# Side-chain replacements in a nanobody designed against an MmcQ-like protein

The target is an MmcQ-like protein from Gammaproteobacteria.

Target sequence: MEQVHLEHYLHNLKAAQQDYPFGPDVLVYKVMGKMFALLTKNEAGCSVNLKAQPSDVEVLVDEFMAISPGYHMNKRHWITVKLKGDVPAGMIENLAGQSYALVVSKLTKKLQLELDELAYIGKE

Starting nanobody, numbered sequentially along the chain: QVQLVESGGGLVQAGGSLRLSCAASRRLDNLRTAAWFRQAPGKEREFVAKIKWYDGTATYGDSVKGRFTISRDKGKNTVYLQMDSLKPEDTAVYYCAALVLYEKGGRDNFTIYWGQGTQVTVSS

This is the structural model for those sequences.
Amino acid sequence: MEQVHLEHYLHNLKAAQQDYPFGPDVLVYKVMGKMFALLTKNEAGCSVNLKAQPSDVEVLVDEFMAISPGYHMNKRHWITVKLKGDVPAGMIENLAGQSYALVVSKLTKKLQLELDELAYIGKE
Amino acid sequence: QVQLVESGGGLVQAGGSLRLSCAASRRLDNLRTAAWFRQAPGKEREFVAKIKWYDGTATYGDSVKGRFTISRDKGKNTVYLQMDSLKPEDTAVYYCAALVLYEKGGRDNFTIYWGQGTQVTVSS
Repeated sequence: MEQVHLEHYLHNLKAAQQDYPFGPDVLVYKVMGKMFALLTKNEAGCSVNLKAQPSDVEVLVDEFMAISPGYHMNKRHWITVKLKGDVPAGMIENLAGQSYALVVSKLTKKLQLELDELAYIGKE
Repeated sequence: QVQLVESGGGLVQAGGSLRLSCAASRRLDNLRTAAWFRQAPGKEREFVAKIKWYDGTATYGDSVKGRFTISRDKGKNTVYLQMDSLKPEDTAVYYCAALVLYEKGGRDNFTIYWGQGTQVTVSS
């Protein structure tokens, strides 16, 4: 999967905001202040860290060479996906969407309501 | 719509045995990995065992190694968990999971199906 295609997908998730807290080689995507994706480019290539349920992590990591437990993150709740490898682009987008949904599900009720309202305002 | 259905749970004395089965409501094409997880009250869901569907390679959680055996019958599209030397600490709801790859609209994707769970109670 090309990095720019994943960036486009992530950027178009509802109320997603991108940031560079660690410099230009690390893109952080947040929803309502909570990180749901971390896109890193380095000498090993481009990878994305995504939040996942611990049980899903267990099932995925042995089946795909390009999926590993989260690098520099809580390994039980995050995965690292190499963009070039045995994971299809559609699956990477699915995993990214699941990360976003998981983070949204853990927001406070107040933030979830604010997120719902932003959908009608932010599309102008 | 696909549902996984666990069976074989129940009450057993410590040192006893149970065999759990998990079957889909319809045949699952392109099943890659089947797994068992368990959750005791007040605890996080714990990995028990997984099996690669086509070659039968099995992996076990540390707490069950040497006591539990995962197997599958490809013809019946069914996964099993043989539980021997049961301990009160094995008391939990046991869930099966299946990682399935599929294609939709020319794009490769995945899903993980989950069962509703079966209760296993081990009395001292």

All structures and effects on binding reported here are computed rather than measured.

## CDR3 contacts around target F64

The first variant carries L101V, in CDR3, where the starting leucine rests against target F64. Relative to the starting design, predicted binding deteriorates sharply. No reliable arrangement of the complex emerges, but the shorter valine plausibly fails to reach the aromatic ring. L101 stays.

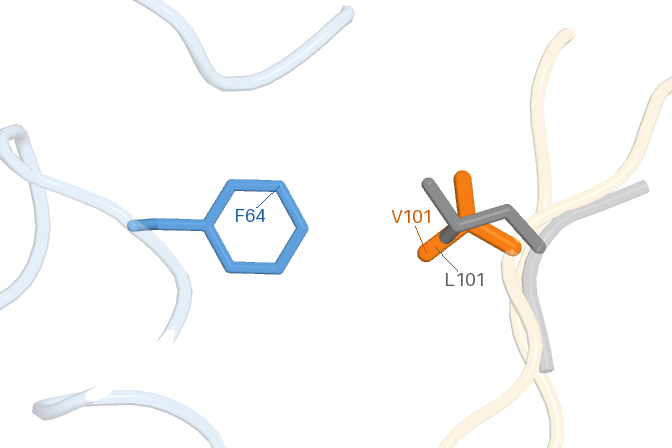
Binder replacement L101V beside target F64, with the old side chain gray, the new one orange and the target blue. Throughout, dashed lines are the polar contacts of just the one model drawn; the text goes by what most predictions agree on, which may be fewer bonds.

L99M/D108N alters two CDR3 residues: L99 touches target V59, L60 and E63, while D108 lies against target P88 and shares a backbone hydrogen bond with M91. This variant is predicted to lose much of its affinity and is set aside. Its placement is uncertain, so the loss cannot be assigned to either the more flexible methionine or the missing negative charge.

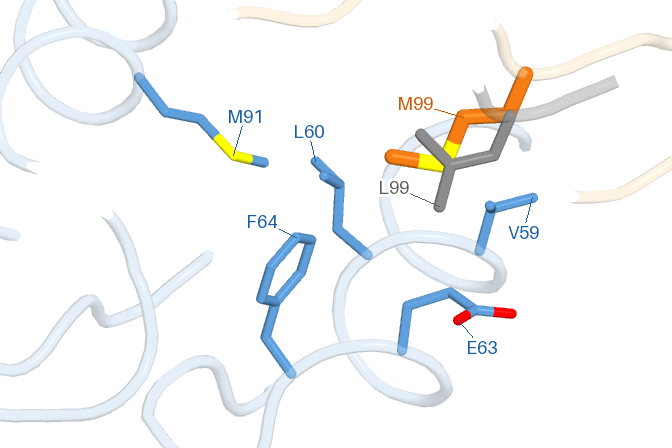
L99M with target V59, L60, E63, F64 and M91.

## CDR3 along the target helix bearing E93 and N94

N109T replaces a CDR3 asparagine that both lies against target N94 and hydrogen-bonds to it. For this replacement, the computed binding verdict is favorable, and T109 enters the running best. Threonine keeps the hydrogen bond but gives up the packing, so the contacts do not explain the gain. Its branched side chain may help steady the loop.

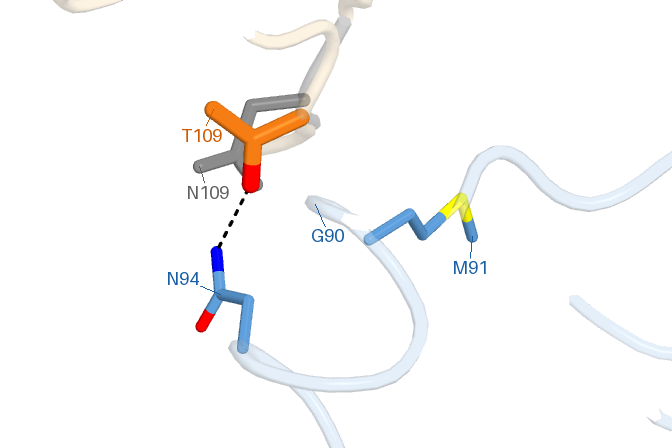
N109T with target G90, M91 and N94.

R107G/D108E removes a CDR3 side chain that touches target G90 and forms a salt bridge with E93, and lengthens the acid beside target P88. The predicted binding call is a large loss, and the pair is not carried forward. The complex cannot be modelled with confidence. Glycine cannot form the salt bridge and may loosen the loop, although this variant does not separate the two replacements.

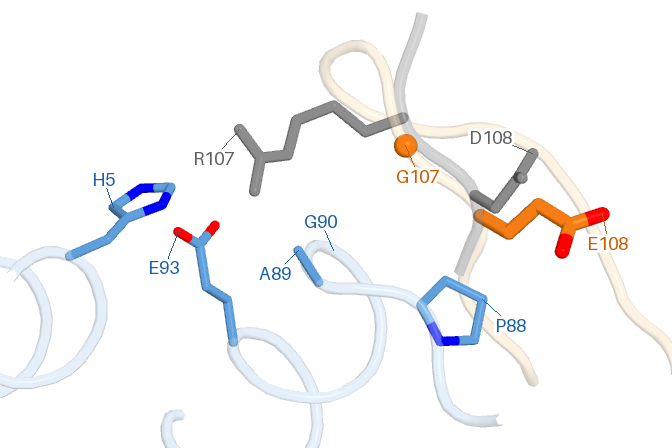
R107G/D108E with target H5, P88, A89, G90 and E93.

R107K exchanges the same arginine, the partner of target G90 and E93, for lysine. Should this replacement be made, recognition of the target is expected to continue essentially unaltered. Lysine reproduces the packing and the salt bridge, suggesting that either long, positive side chain serves. The running best keeps R107.

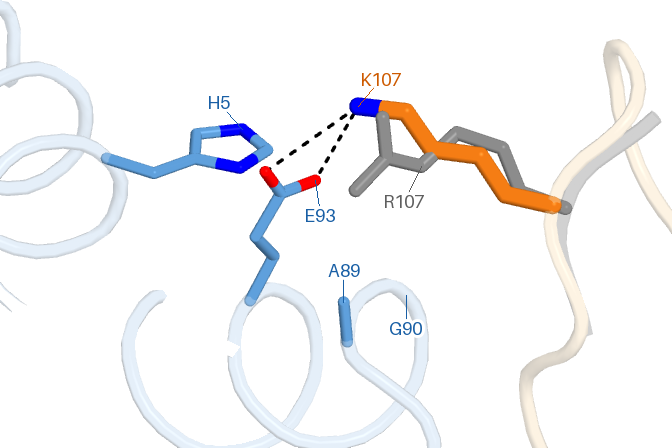
R107K with target H5, A89, G90 and E93.

R107N puts a shorter, neutral amide where the arginine meets target G90 and E93. Relative to the running best, modelled binding deteriorates severely, and R107 again stays. No dependable structure results, but the glycine, lysine and asparagine variants together suggest that a positive charge must reach target E93.

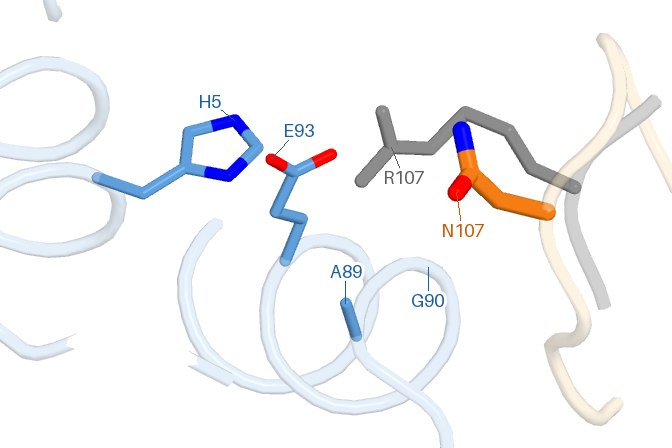
R107N, laid onto the earlier design's pose, with target H5, A89, G90 and E93.

## The target segment from E58 to F64

T33S removes a methyl group from a CDR1 threonine that contacts target V59 and hydrogen-bonds to E63. The variant suffers a large drop in predicted affinity and is discarded. Serine keeps the hydrogen bond but no longer touches V59. Binder R32 gains a hydrogen bond to the target E63 backbone, while binder K50 loses its links to target E58 and binder L99 parts from target L60. The methyl group appears to help seat this part of the interface in a way the hydroxyl alone cannot.

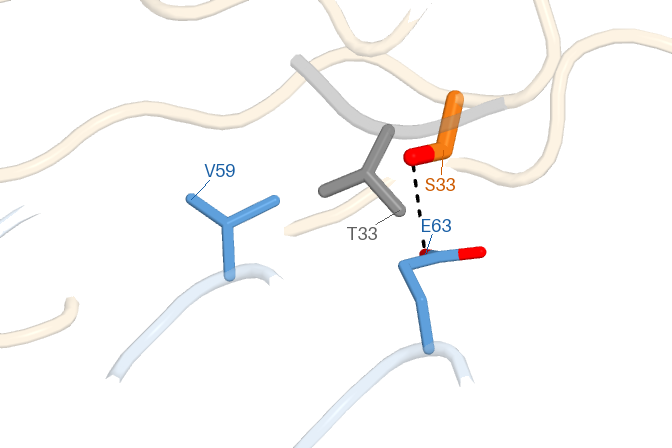
T33S with target V59 and E63.

L101G removes the CDR3 side chain that leans on target F64. Here the computed verdict on binding is strongly unfavorable, so leucine remains. The binder finds no well-defined position on the target. As with valine, lost hydrophobic reach is a likely cause, perhaps compounded by a more mobile backbone.

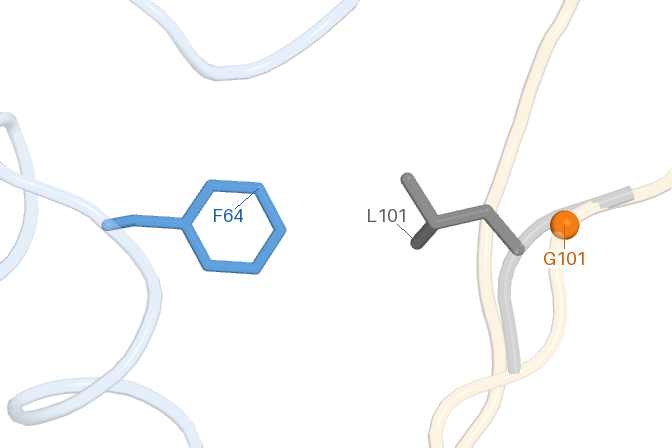
L101G with target F64.

K50I changes a CDR2 lysine that forms salt bridges with target E58 and D62, lies against D62 and hydrogen-bonds to the E58 backbone. The call for predicted binding is a heavy loss, and K50 is retained. Isoleucine makes only packing contacts, with target V59 and D62. Elsewhere, binder L99 takes over from L101 at target F64, binder I112 reaches target L60, and binder W114 hydrogen-bonds to target D56. These additions apparently cannot make up for removing a positive charge from an acidic patch.

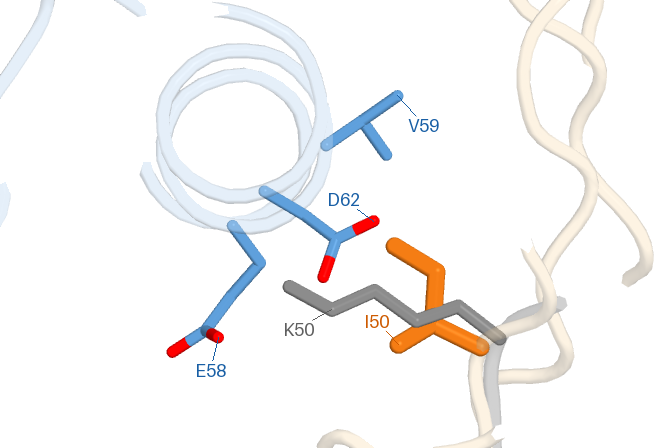
K50I with target E58, V59 and D62.

## Loop contacts near target P88, N94 and E63

D108E, now on its own, adds a methylene group to the CDR3 residue that touches target P88 and bonds through its backbone to M91. With this replacement, recognition of the target is predicted to improve, and E108 joins T109 in the running best. Glutamate keeps the same local contacts, while binder K50 gains a hydrogen bond to the target V61 backbone, possibly through a small shift in seating. The result also points to glycine as the main liability in R107G/D108E.

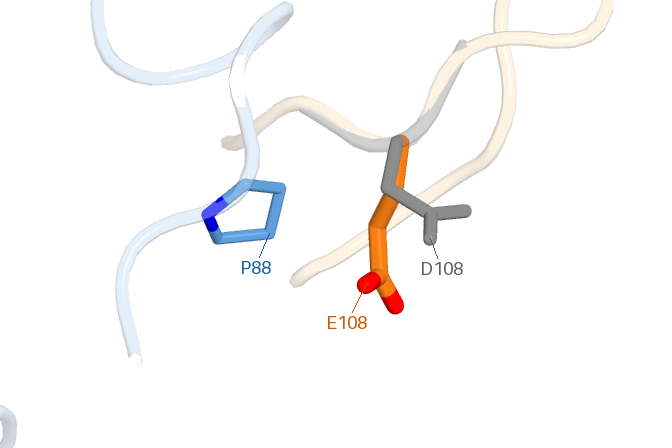
D108E with target P88.

T33Y introduces an aromatic ring where the CDR1 threonine meets target V59 and E63. Computed binding falls far below that of the running best, and the tyrosine is not kept. The new contacts cannot be established, but the ring is probably too large for the space. Taken with the serine variant, this suggests a narrow size preference.

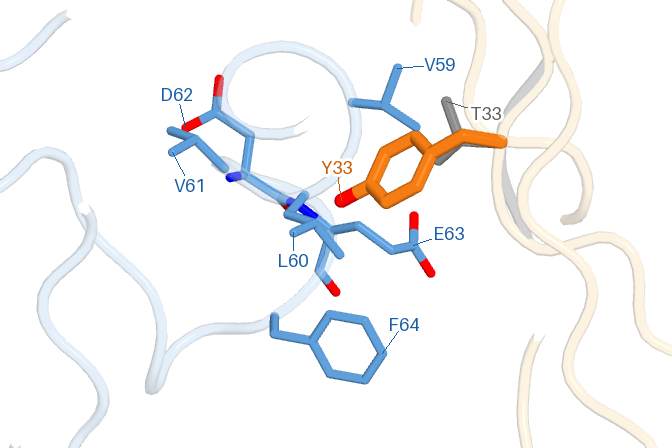
T33Y, laid onto the earlier design's pose, with target residues V59 through F64.

T109N restores the original CDR3 asparagine in place of the threonine that hydrogen-bonds to target N94, this time alongside binder E108. The variant loses predicted affinity, so T109 stays. Asparagine keeps the hydrogen bond and again lies against N94, but binder K50 loses its bond to the target V61 backbone. Threonine is thus preferred with either acid at position 108, perhaps because loop shape matters more here than added local packing.

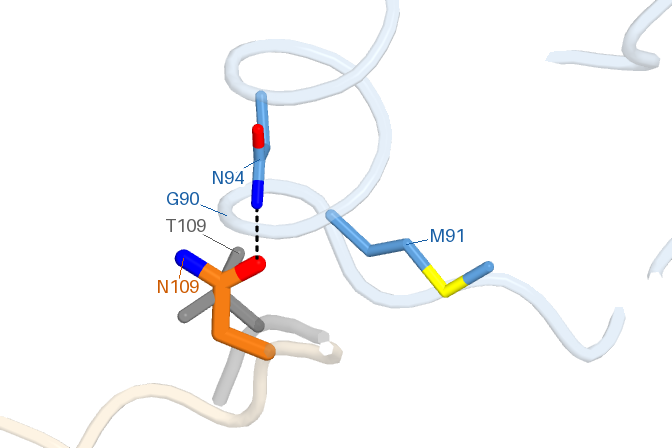
T109N with target G90, M91 and N94.

L101F/T109N combines that reversion beside target N94 with an aromatic replacement for the leucine touching target F64. For the pair, the modelled binding verdict is highly unfavorable, and neither replacement is adopted. No trustworthy bound geometry is available. Because T109N alone costs less, phenylalanine probably adds a penalty of its own, perhaps by crowding F64.

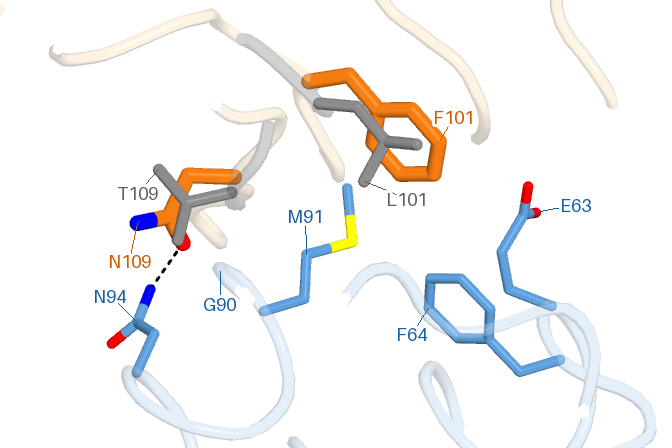
L101F/T109N with target E63, F64, G90, M91 and N94.

T33V/K52R alters both CDR1 and CDR2. In the running best, T33 touches target V59 and hydrogen-bonds to E63, while binder K52 hydrogen-bonds to the target D62 backbone. The predicted binding call is a gain, and both replacements are carried forward. V33 sits against target V59 and E63, R52 trades the backbone bond for a salt bridge with E63, and binder L99 no longer touches E63. Valine preserves the branched shape of threonine, and arginine may supply the polar partner that E63 loses with the hydroxyl. Neither replacement can be credited alone.

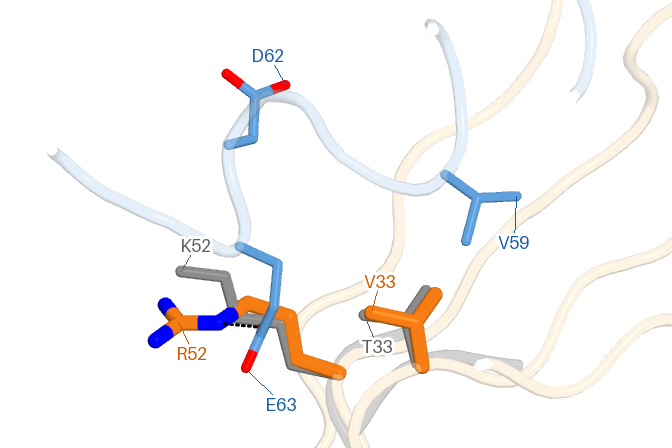
T33V/K52R with target V59, D62 and E63.

## The hydrophobic patch around target L60

L99Y/F110Q changes two nonpolar CDR3 residues. L99 contacts target V59 and L60, while F110 nestles among target L60, M91, N94 and L95 and hydrogen-bonds to N94 through its backbone. Should both replacements be made, recognition is expected to deteriorate greatly, so the running best stands. The bound arrangement is unresolved. Tyrosine may crowd its site and glutamine may cover the nonpolar patch poorly, but their separate effects are unknown.

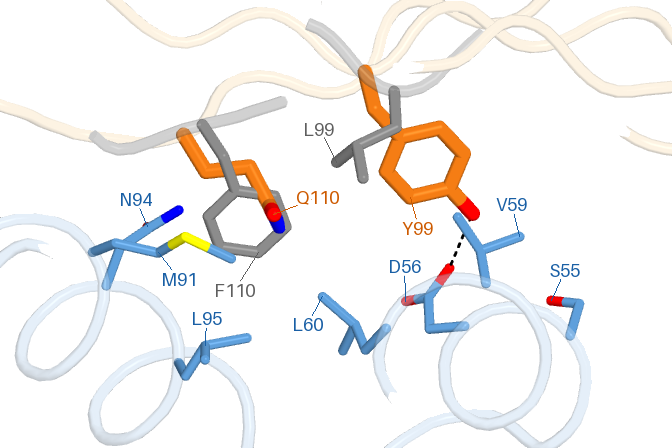
L99Y/F110Q with target S55, D56, V59, L60, M91, N94 and L95.

## The interface as a whole

The best design overall carries T33V/K52R/D108E/N109T. Its predicted binding is far better than that of the starting nanobody, and its interface is modelled with confidence.

Final sequence: QVQLVESGGGLVQAGGSLRLSCAASRRLDNLRVAAWFRQAPGKEREFVAKIRWYDGTATYGDSVKGRFTISRDKGKNTVYLQMDSLKPEDTAVYYCAALVLYEKGGRETFTIYWGQGTQVTVSS

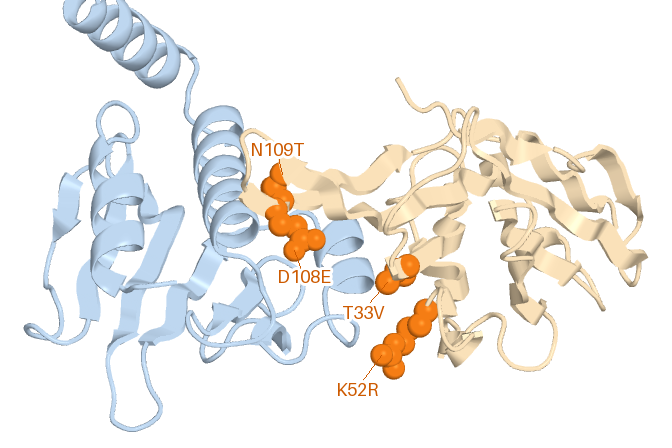
The whole final complex, with the target pale blue, the binder pale orange and the side chains that differ from the start as orange spheres.

The predictions favor a binder that meets the target's acidic residues with long, positive side chains: K50 for target E58 and D62, and arginine or lysine at 107 for target E93. R52, opposite target E63, is favored in combination with V33. Binder position 33 suits a compact, branched side chain that touches target V59. In CDR3, glutamate is preferred to aspartate at 108, and threonine to asparagine at 109. In the final model, T109 hydrogen-bonds to target N94 and the G90 backbone.

Nonpolar contact comes from binder L101 at target F64, L99 at target V59 and L60, and F110 among target L60, M91 and L95, although L99 and F110 are varied only in pairs. Binder R32 and I112 and framework residues F37, E44, F47 and W114 also contact the target, but their tolerance for change is untested.

The predictions argue against removing the positive charge at binder position 50 or 107, placing serine or tyrosine at 33, or shortening L101. With less certainty, they also disfavor aromatic bulk at 99 or 101 and a polar side chain at 110.